Design review of a minibinder against a C-deglycosylation enzyme beta subunit

The target was the C-deglycosylation enzyme beta subunit from an unclassified Novosphingobium, or possibly one domain of it.

Target sequence: MLPVERVIAENGLHICADGVRIDVRLPWYRSLPLSTIEIEALSIGGTPIDLTSVRFELEGKRWDFHQLAEQTDAFWFVLDQAQLLVPGQTLEPGSEHEVAVTIALYPPYIPGMRRSNSQKLTLKALEGKVQ

Starting minibinder sequence: NHELRRMYKYLVKDFRAYTNAYNKTSSKDAKALIISAQSMIVKDMESLLEKAKGDPELSRKIIAALGIMRATIREFEGQ

This is the structural model for those sequences.
Amino acid sequence: MLPVERVIAENGLHICADGVRIDVRLPWYRSLPLSTIEIEALSIGGTPIDLTSVRFELEGKRWDFHQLAEQTDAFWFVLDQAQLLVPGQTLEPGSEHEVAVTIALYPPYIPGMRRSNSQKLTLKALEGKVQ
Amino acid sequence: NHELRRMYKYLVKDFRAYTNAYNKTSSKDAKALIISAQSMIVKDMESLLEKAKGDPELSRKIIAALGIMRATIREFEGQ
């Protein structure tokens, strides 16, 4: 299974003081600038999450999703995880939820290509250690 | 040529990240996935070499990198 087929990190659902965090992987075999990445969909327990409230975090920096298009020099490196931050969301520790994430990417070196990668995974809500 | 040099830099960085991951895992499935990704990076480096024909310094760097990358993949495939 290539990195392009993995979107949600194993054990990637975390409860934090300020909401829920979901660990995600770059679903591509090469590093890409954030300006070529879009988060198209997110759901928890079958409930779609309003993407305008969600923040993207990579290497300690945070953006609203609409800000990613301007990040031509910030790269998401292969094998690095990013976090989707869902503020105000509460989950019971140890409860299991179906998480669905769709990430689209358009590598700048493949003109006209836009690839949408989706994954749905049942995850246990873990007490977070990333705050 | 600035964009080509940026592409070269990140291809090398990604290949190295996969090499480090290969050396840290004991999973045969993970190792096979890493070799597959590295093989795709080599193909991208070959395509970049064609685009870099007008830049002799970058072309030499790409040729040297390809030599190392191909040798690394052969070593991994022989394990």

Every structure and outcome described here was predicted by computation, and none was tested by experiment.

The first trial was Y18W, in the binder's first helix. The tyrosine hydrogen-bonded to the backbone of target Y29 and rested against target V78 and L79. According to the prediction, the variant bound far worse than the starting design. It could not be placed reliably on the target, so there were no new contacts to read. The larger ring may have been hard to accommodate in these particular surroundings.

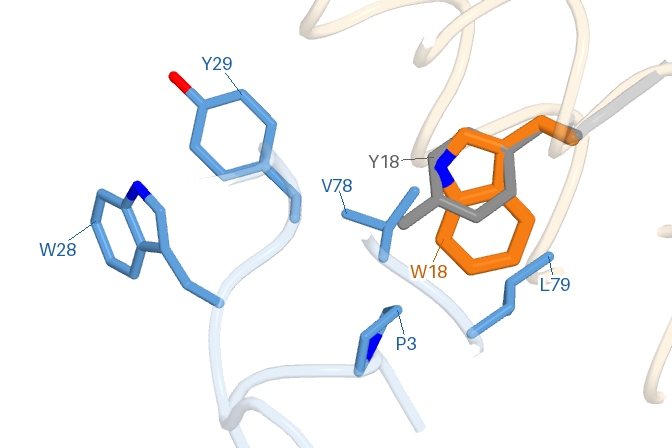
Y18W overlaid on the earlier pose near target Y29, V78 and L79, with the old side chain gray, the new one orange and target residues blue. The close-ups each come from a single predicted structure, whose polar contacts are dashed; the text counts only contacts that most of the models share.

The second trial, A17L, changed the neighboring binder alanine, which only grazed target V78 and L79. Once leucine was in place, the binder was predicted to hold far more loosely, with no dependable pose. Light contact need not mean spare room, and leucine may have crowded the target loop.

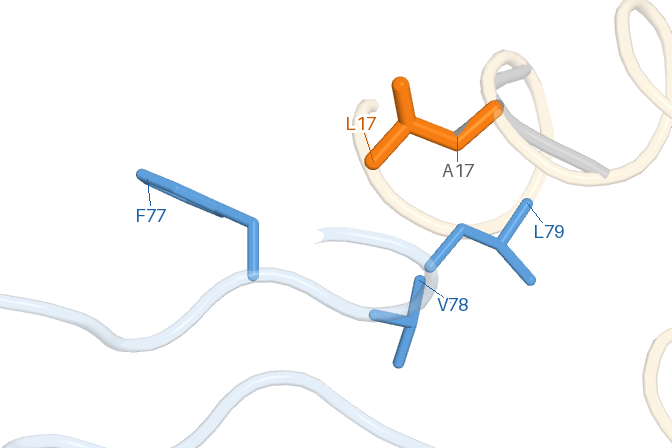
A17L overlaid on the earlier pose beside target F77, V78 and L79.

Next came D44N in the binder's second helix. The aspartate lay against target Y29 and R30, with a hydrogen bond to the former and a salt bridge to the latter. The swap greatly weakened predicted binding and left the pose uncertain. Asparagine has nearly the same shape but no charge, which suggested that pairing with the arginine mattered.

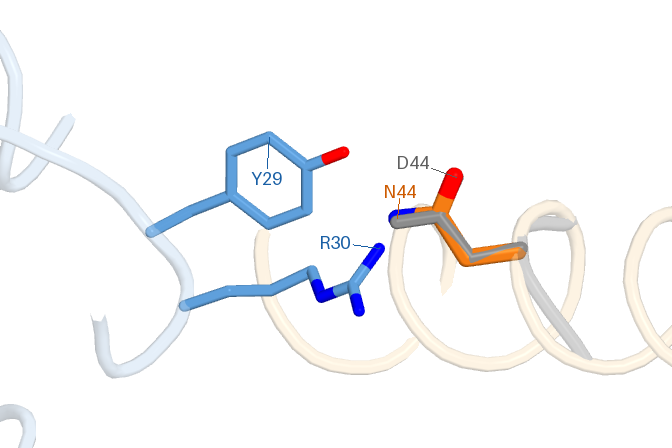
D44N overlaid on the earlier pose beside target Y29 and R30.

M7E replaced a first-helix methionine that packed against target Y109. Benchmarked against the starting design, the variant ranked higher for predicted binding and became the best design so far. The glutamate gave up the tyrosine contact and formed a salt bridge with target R30. That arginine already paired with binder D44, and a further acid probably suited it because its broad charged end can engage partners on different sides.

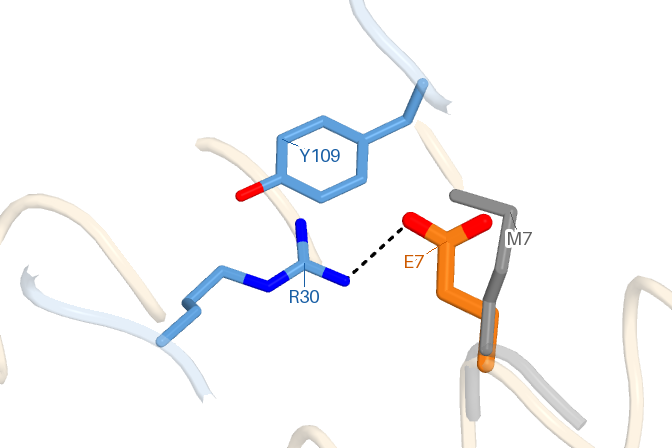
M7E with target R30 and Y109.

On that background, K13R changed a binder lysine that leaned on target F77. Introducing arginine brought an improvement in predicted binding, and it was carried forward with E7. The contact was still with F77 alone. Arginine's flat guanidinium group may have lain better against the aromatic ring, though the contacts themselves did not explain the gain.

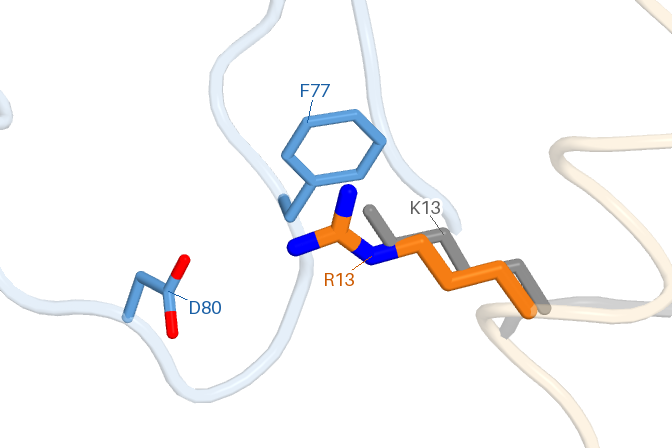
K13R with target F77 and D80.

The next trial combined D14E+A17G in the first helix. Binder D14 fitted against target R30, S31 and V78 and hydrogen-bonded to both the backbone and side chain of S31, while A17 brushed target V78 and L79. With both swaps applied, predicted binding was sharply reduced and no trustworthy pose emerged. A longer acid could have disturbed the hydrogen bonds, and glycine could have loosened the helix, but this trial could not separate the two.

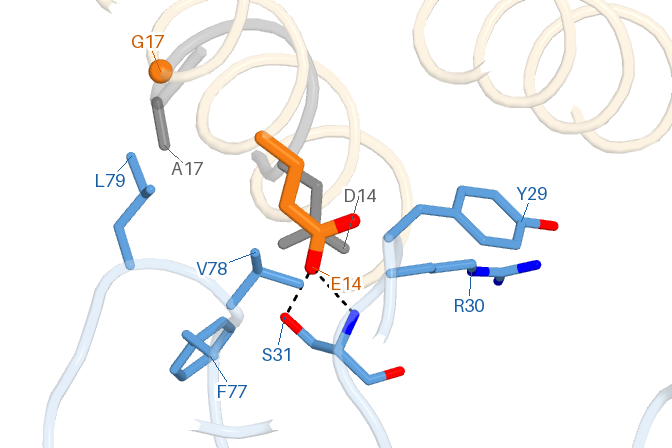
D14E+A17G near target R30, S31, V78 and L79.

R13P+D44E altered both helices, at the binder arginine resting on target F77 and the aspartate bonded to target Y29 and R30. The prediction had this variant binding far worse than the best design so far, without a settled position on the target. Proline tends to disrupt the middle of a helix, and glutamate would have moved the charge farther out. Either could have contributed.

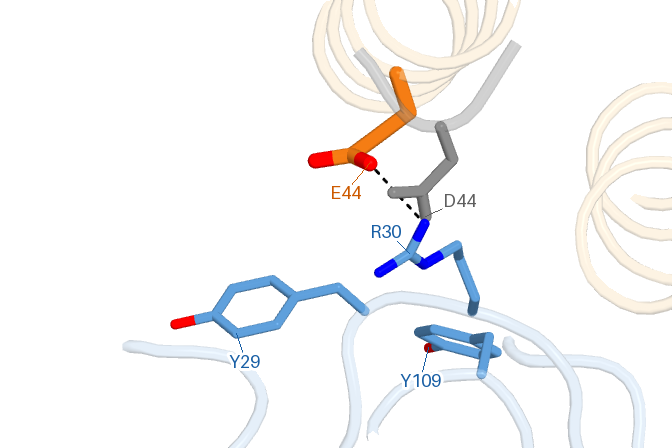
The D44E swap with target Y29, R30 and Y109.

D14E was then tried alone, lengthening the binder acid that hydrogen-bonded to target S31. Once it was made, the binder was expected to grip far more loosely, and its placement was unreliable. This swap was therefore enough to cause a large loss without A17G. Since the charge was preserved, the site apparently depended on aspartate's short reach.

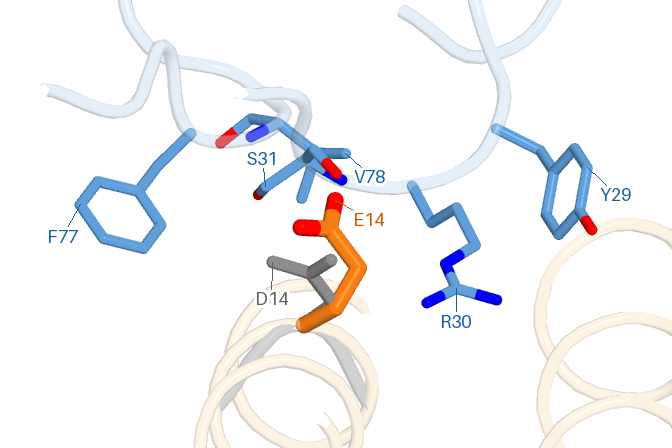
D14E overlaid on the earlier pose near target R30, S31 and V78.

Y10F removed the hydroxyl from a first-helix tyrosine that packed against target F75 and F77. The swap weakened predicted binding. Phenylalanine met the same target rings, and the tyrosine had shown no hydrogen bond to the target, so the contacts offered no explanation for the decline.

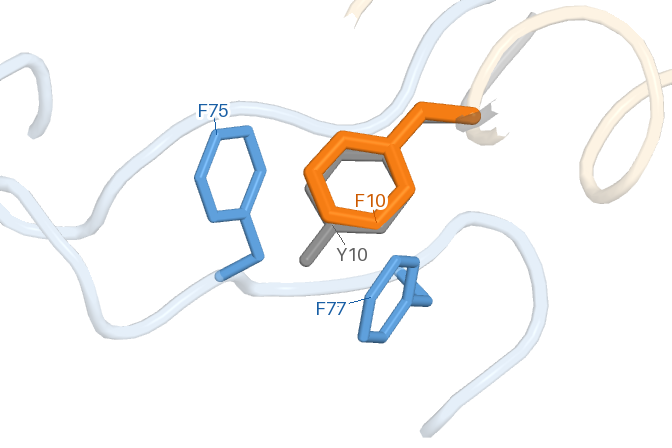
Y10F with target F75 and F77.

R13K+Y18N restored the binder's original lysine beside target F77 and shortened Y18, which by then packed against target Y29, V78 and L79 and still bonded to the Y29 backbone. Set against the best design so far, the variant ranked far lower for predicted binding and had no credible pose. The lysine undid an earlier gain, and asparagine probably covered too little of the hydrophobic patch. Its share of the loss was not isolated.

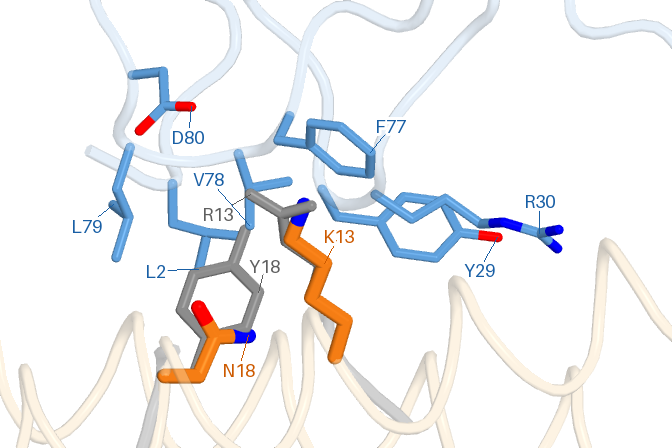
R13K+Y18N overlaid on the earlier pose near target Y29, F77, V78 and L79.

L11F+R13Y put aromatic rings at two first-helix positions, where leucine had touched target R30 and arginine had touched target F77. Introducing the pair produced a steep decline in predicted binding. Each ring kept its predecessor's partner, and binder R6 picked up a hydrogen bond to the backbone of target T72, but binder D44 lost its packing against R30. Extra bulk may have unsettled that arginine, although the loss of R13 could have mattered too.

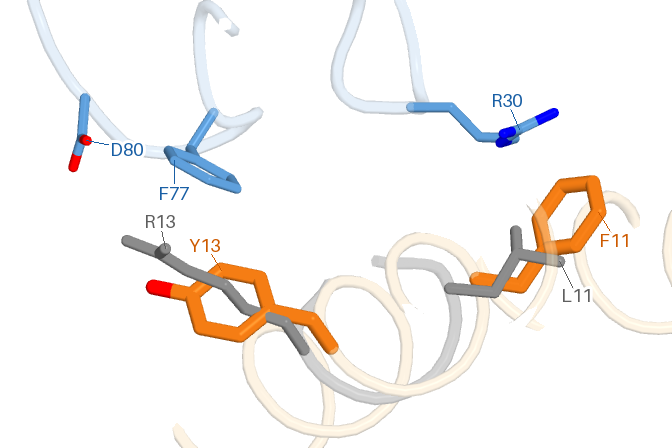
L11F+R13Y with target R30, F77 and D80.

R6K changed an arginine near the start of the first helix, which formed a salt bridge with target D73 and lay against target F75. With lysine there, predicted binding was reduced. The new side chain made no lasting contact with the target. Positive charge alone seemed insufficient, perhaps because lysine lacks the reach and flat end that let arginine serve an acid and a ring together.

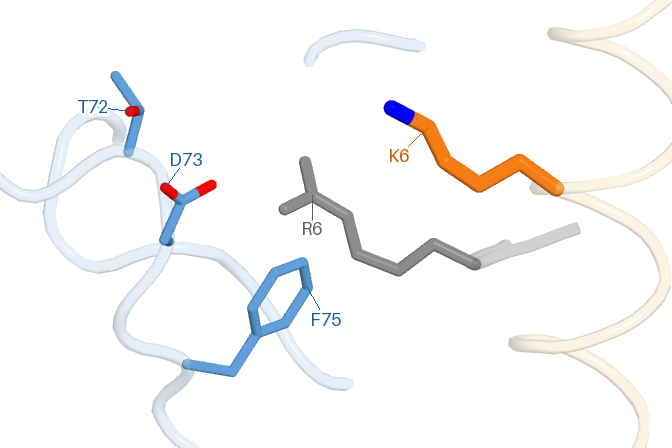
R6K with target T72, D73 and F75.

R13P was next tested by itself, replacing the binder arginine on target F77. According to the prediction, it bound worse than the best design so far. Proline had no consistent target contact, while binder E7 gained packing against target Y109. Losing F77 and straining the helix were both plausible costs. The decline was milder than with R13P+D44E, which suggested that D44E had added damage of its own.

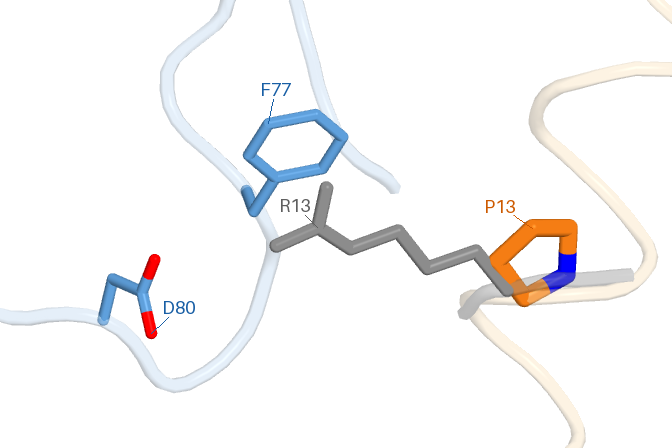
R13P with target F77 and D80.

L33S replaced a second-helix leucine that packed against M1 and L2 at the target's amino terminus. Once serine was in place, the binder was predicted to bind about as before, and leucine was retained. The serine only skimmed those residues, so this hydrophobic contact probably contributed little, as might be expected at a mobile chain end.

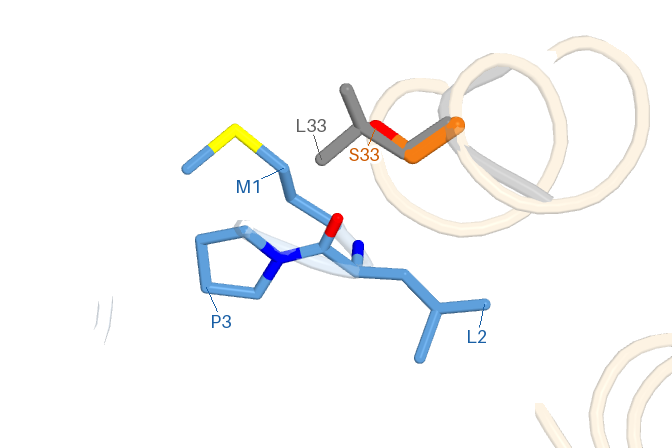
L33S with target M1, L2 and P3.

Y18W+A37P changed one residue in each helix. Binder Y18 lay against target Y29, V78 and L79 and bonded to the Y29 backbone, while binder A37 made only glancing contact with Y29. The pair strengthened predicted binding and became the best design so far. Tryptophan kept the tyrosine's interactions and also reached target P3 and V4. Proline packed against V4 and Y29, and binder R13 gained a salt bridge to target D80.

Together the new residues appeared to form a broader hydrophobic cluster. Y18W alone had fared very badly in the starting design, so its effect evidently depended on context. Proline may have adjusted the second helix to suit the larger ring, but A37P was never tried alone, and E7 and R13 had also arrived since the first trial.

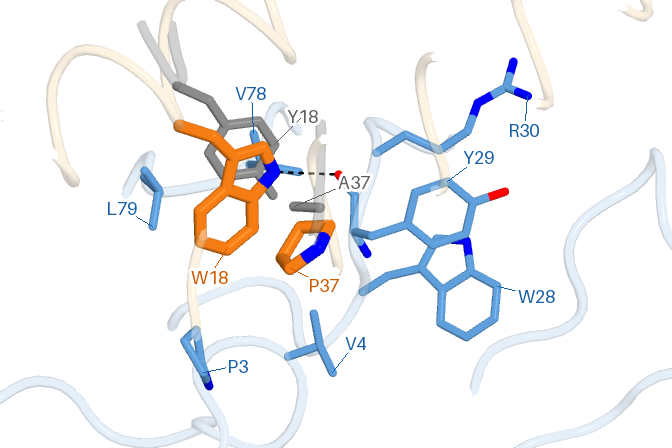
Y18W+A37P with target P3, V4, Y29, V78 and L79.

With W18 and P37 carried forward, D14E was tried again, at the binder aspartate still set against target R30, S31 and V78. Compared with the best design so far, the variant ranked far lower for predicted binding. This time the contacts could be read. Glutamate kept the aspartate's interactions and added a salt bridge to R30, but binder R6 lost target D73 and F75, and binder R13 lost its bridge to target D80. The longer side chain probably displaced the helix, so that a local gain cost contacts elsewhere.

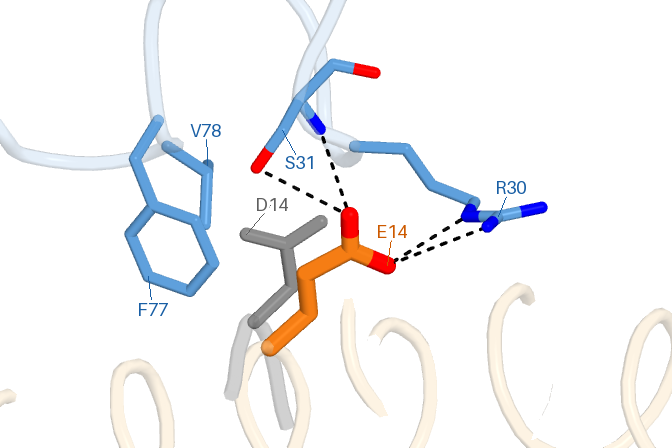
D14E with target R30, S31, F77 and V78.

L11Y changed the binder leucine that packed against target R30. Introducing tyrosine gave a large drop in predicted binding. It kept the packing and added a hydrogen bond to R30, but binder E7 lost its salt bridge to that residue. As in the variant containing L11F, a ring here coincided with a binder acid losing an interaction with R30, which suggested crowding around the arginine.

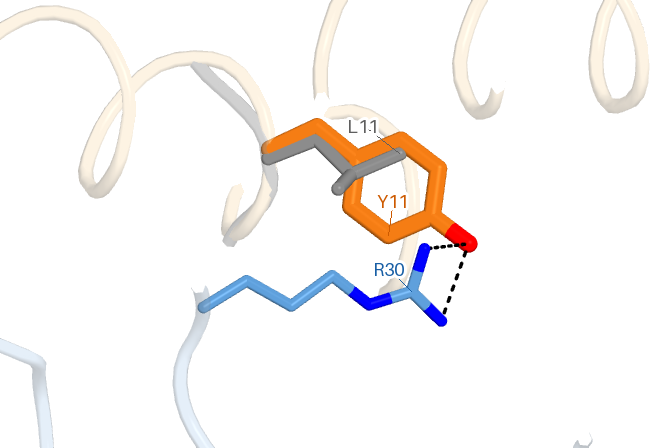
L11Y with target R30.

D14S+W18F shrank two first-helix residues, the aspartate bonded to target S31 and the tryptophan spanning target P3, V4, Y29, V78 and L79. With both applied, predicted binding was greatly reduced. Serine kept the R30 contact and the bond to the S31 backbone, but lost V78, the S31 packing and the other hydrogen bond. Phenylalanine lost V4 and, having no donor, the bond to the Y29 backbone. Binder L33 also came away from target P3. Both swaps thinned the interface, and neither could be blamed alone.

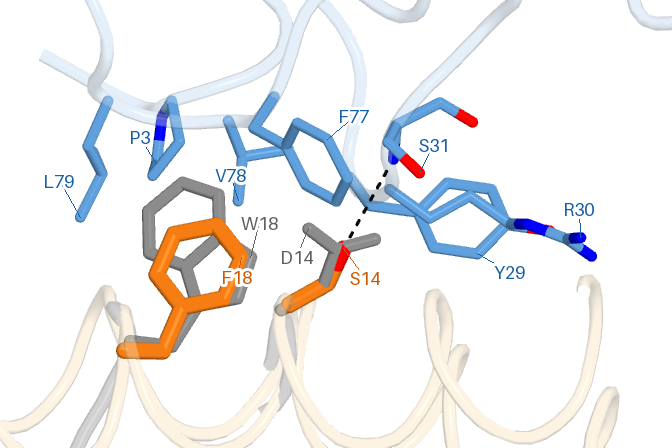
D14S+W18F with target P3, Y29, R30, S31, V78 and L79.

The best design overall was M7E+K13R+Y18W+A37P. It ranked far above the starting design for predicted binding, and its interface was modelled with confidence.

Final minibinder sequence: NHELRREYKYLVRDFRAWTNAYNKTSSKDAKALIISPQSMIVKDMESLLEKAKGDPELSRKIIAALGIMRATIREFEGQ

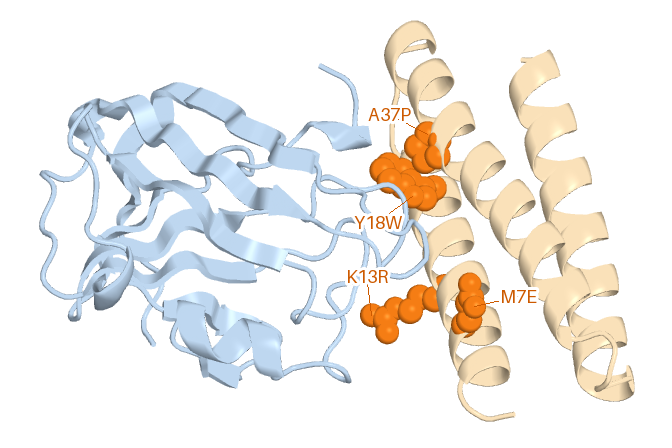
The final complex, with the target pale blue, the binder pale orange and the side chains that differ from the start shown as orange spheres.

The predictions favored a binder built around target Y29, R30 and S31. That meant aspartate at binder position 14 for the S31 hydrogen bonds, aspartate at 44 for Y29 and R30, glutamate at 7 as a further partner for R30, and leucine at 11 beside it. Position 18 suited a large aromatic able to donate a hydrogen bond, with tryptophan favored in the design that also had proline at 37. Binder M40 and I41 packed against Y29 too but were never varied. Along the target stretch from D73 to D80, the preferred binder residues were arginine at 6 and 13, each meeting an aromatic ring and an aspartate, and tyrosine at 10. Position 33 tolerated serine.

The predictions argued against lengthening binder D14, removing the charge of D44, enlarging A17, placing a ring at 11, trading R6 or R13 for lysine, and putting proline at 13. They also disfavored new bonds to target R30 that came at the expense of existing salt bridges.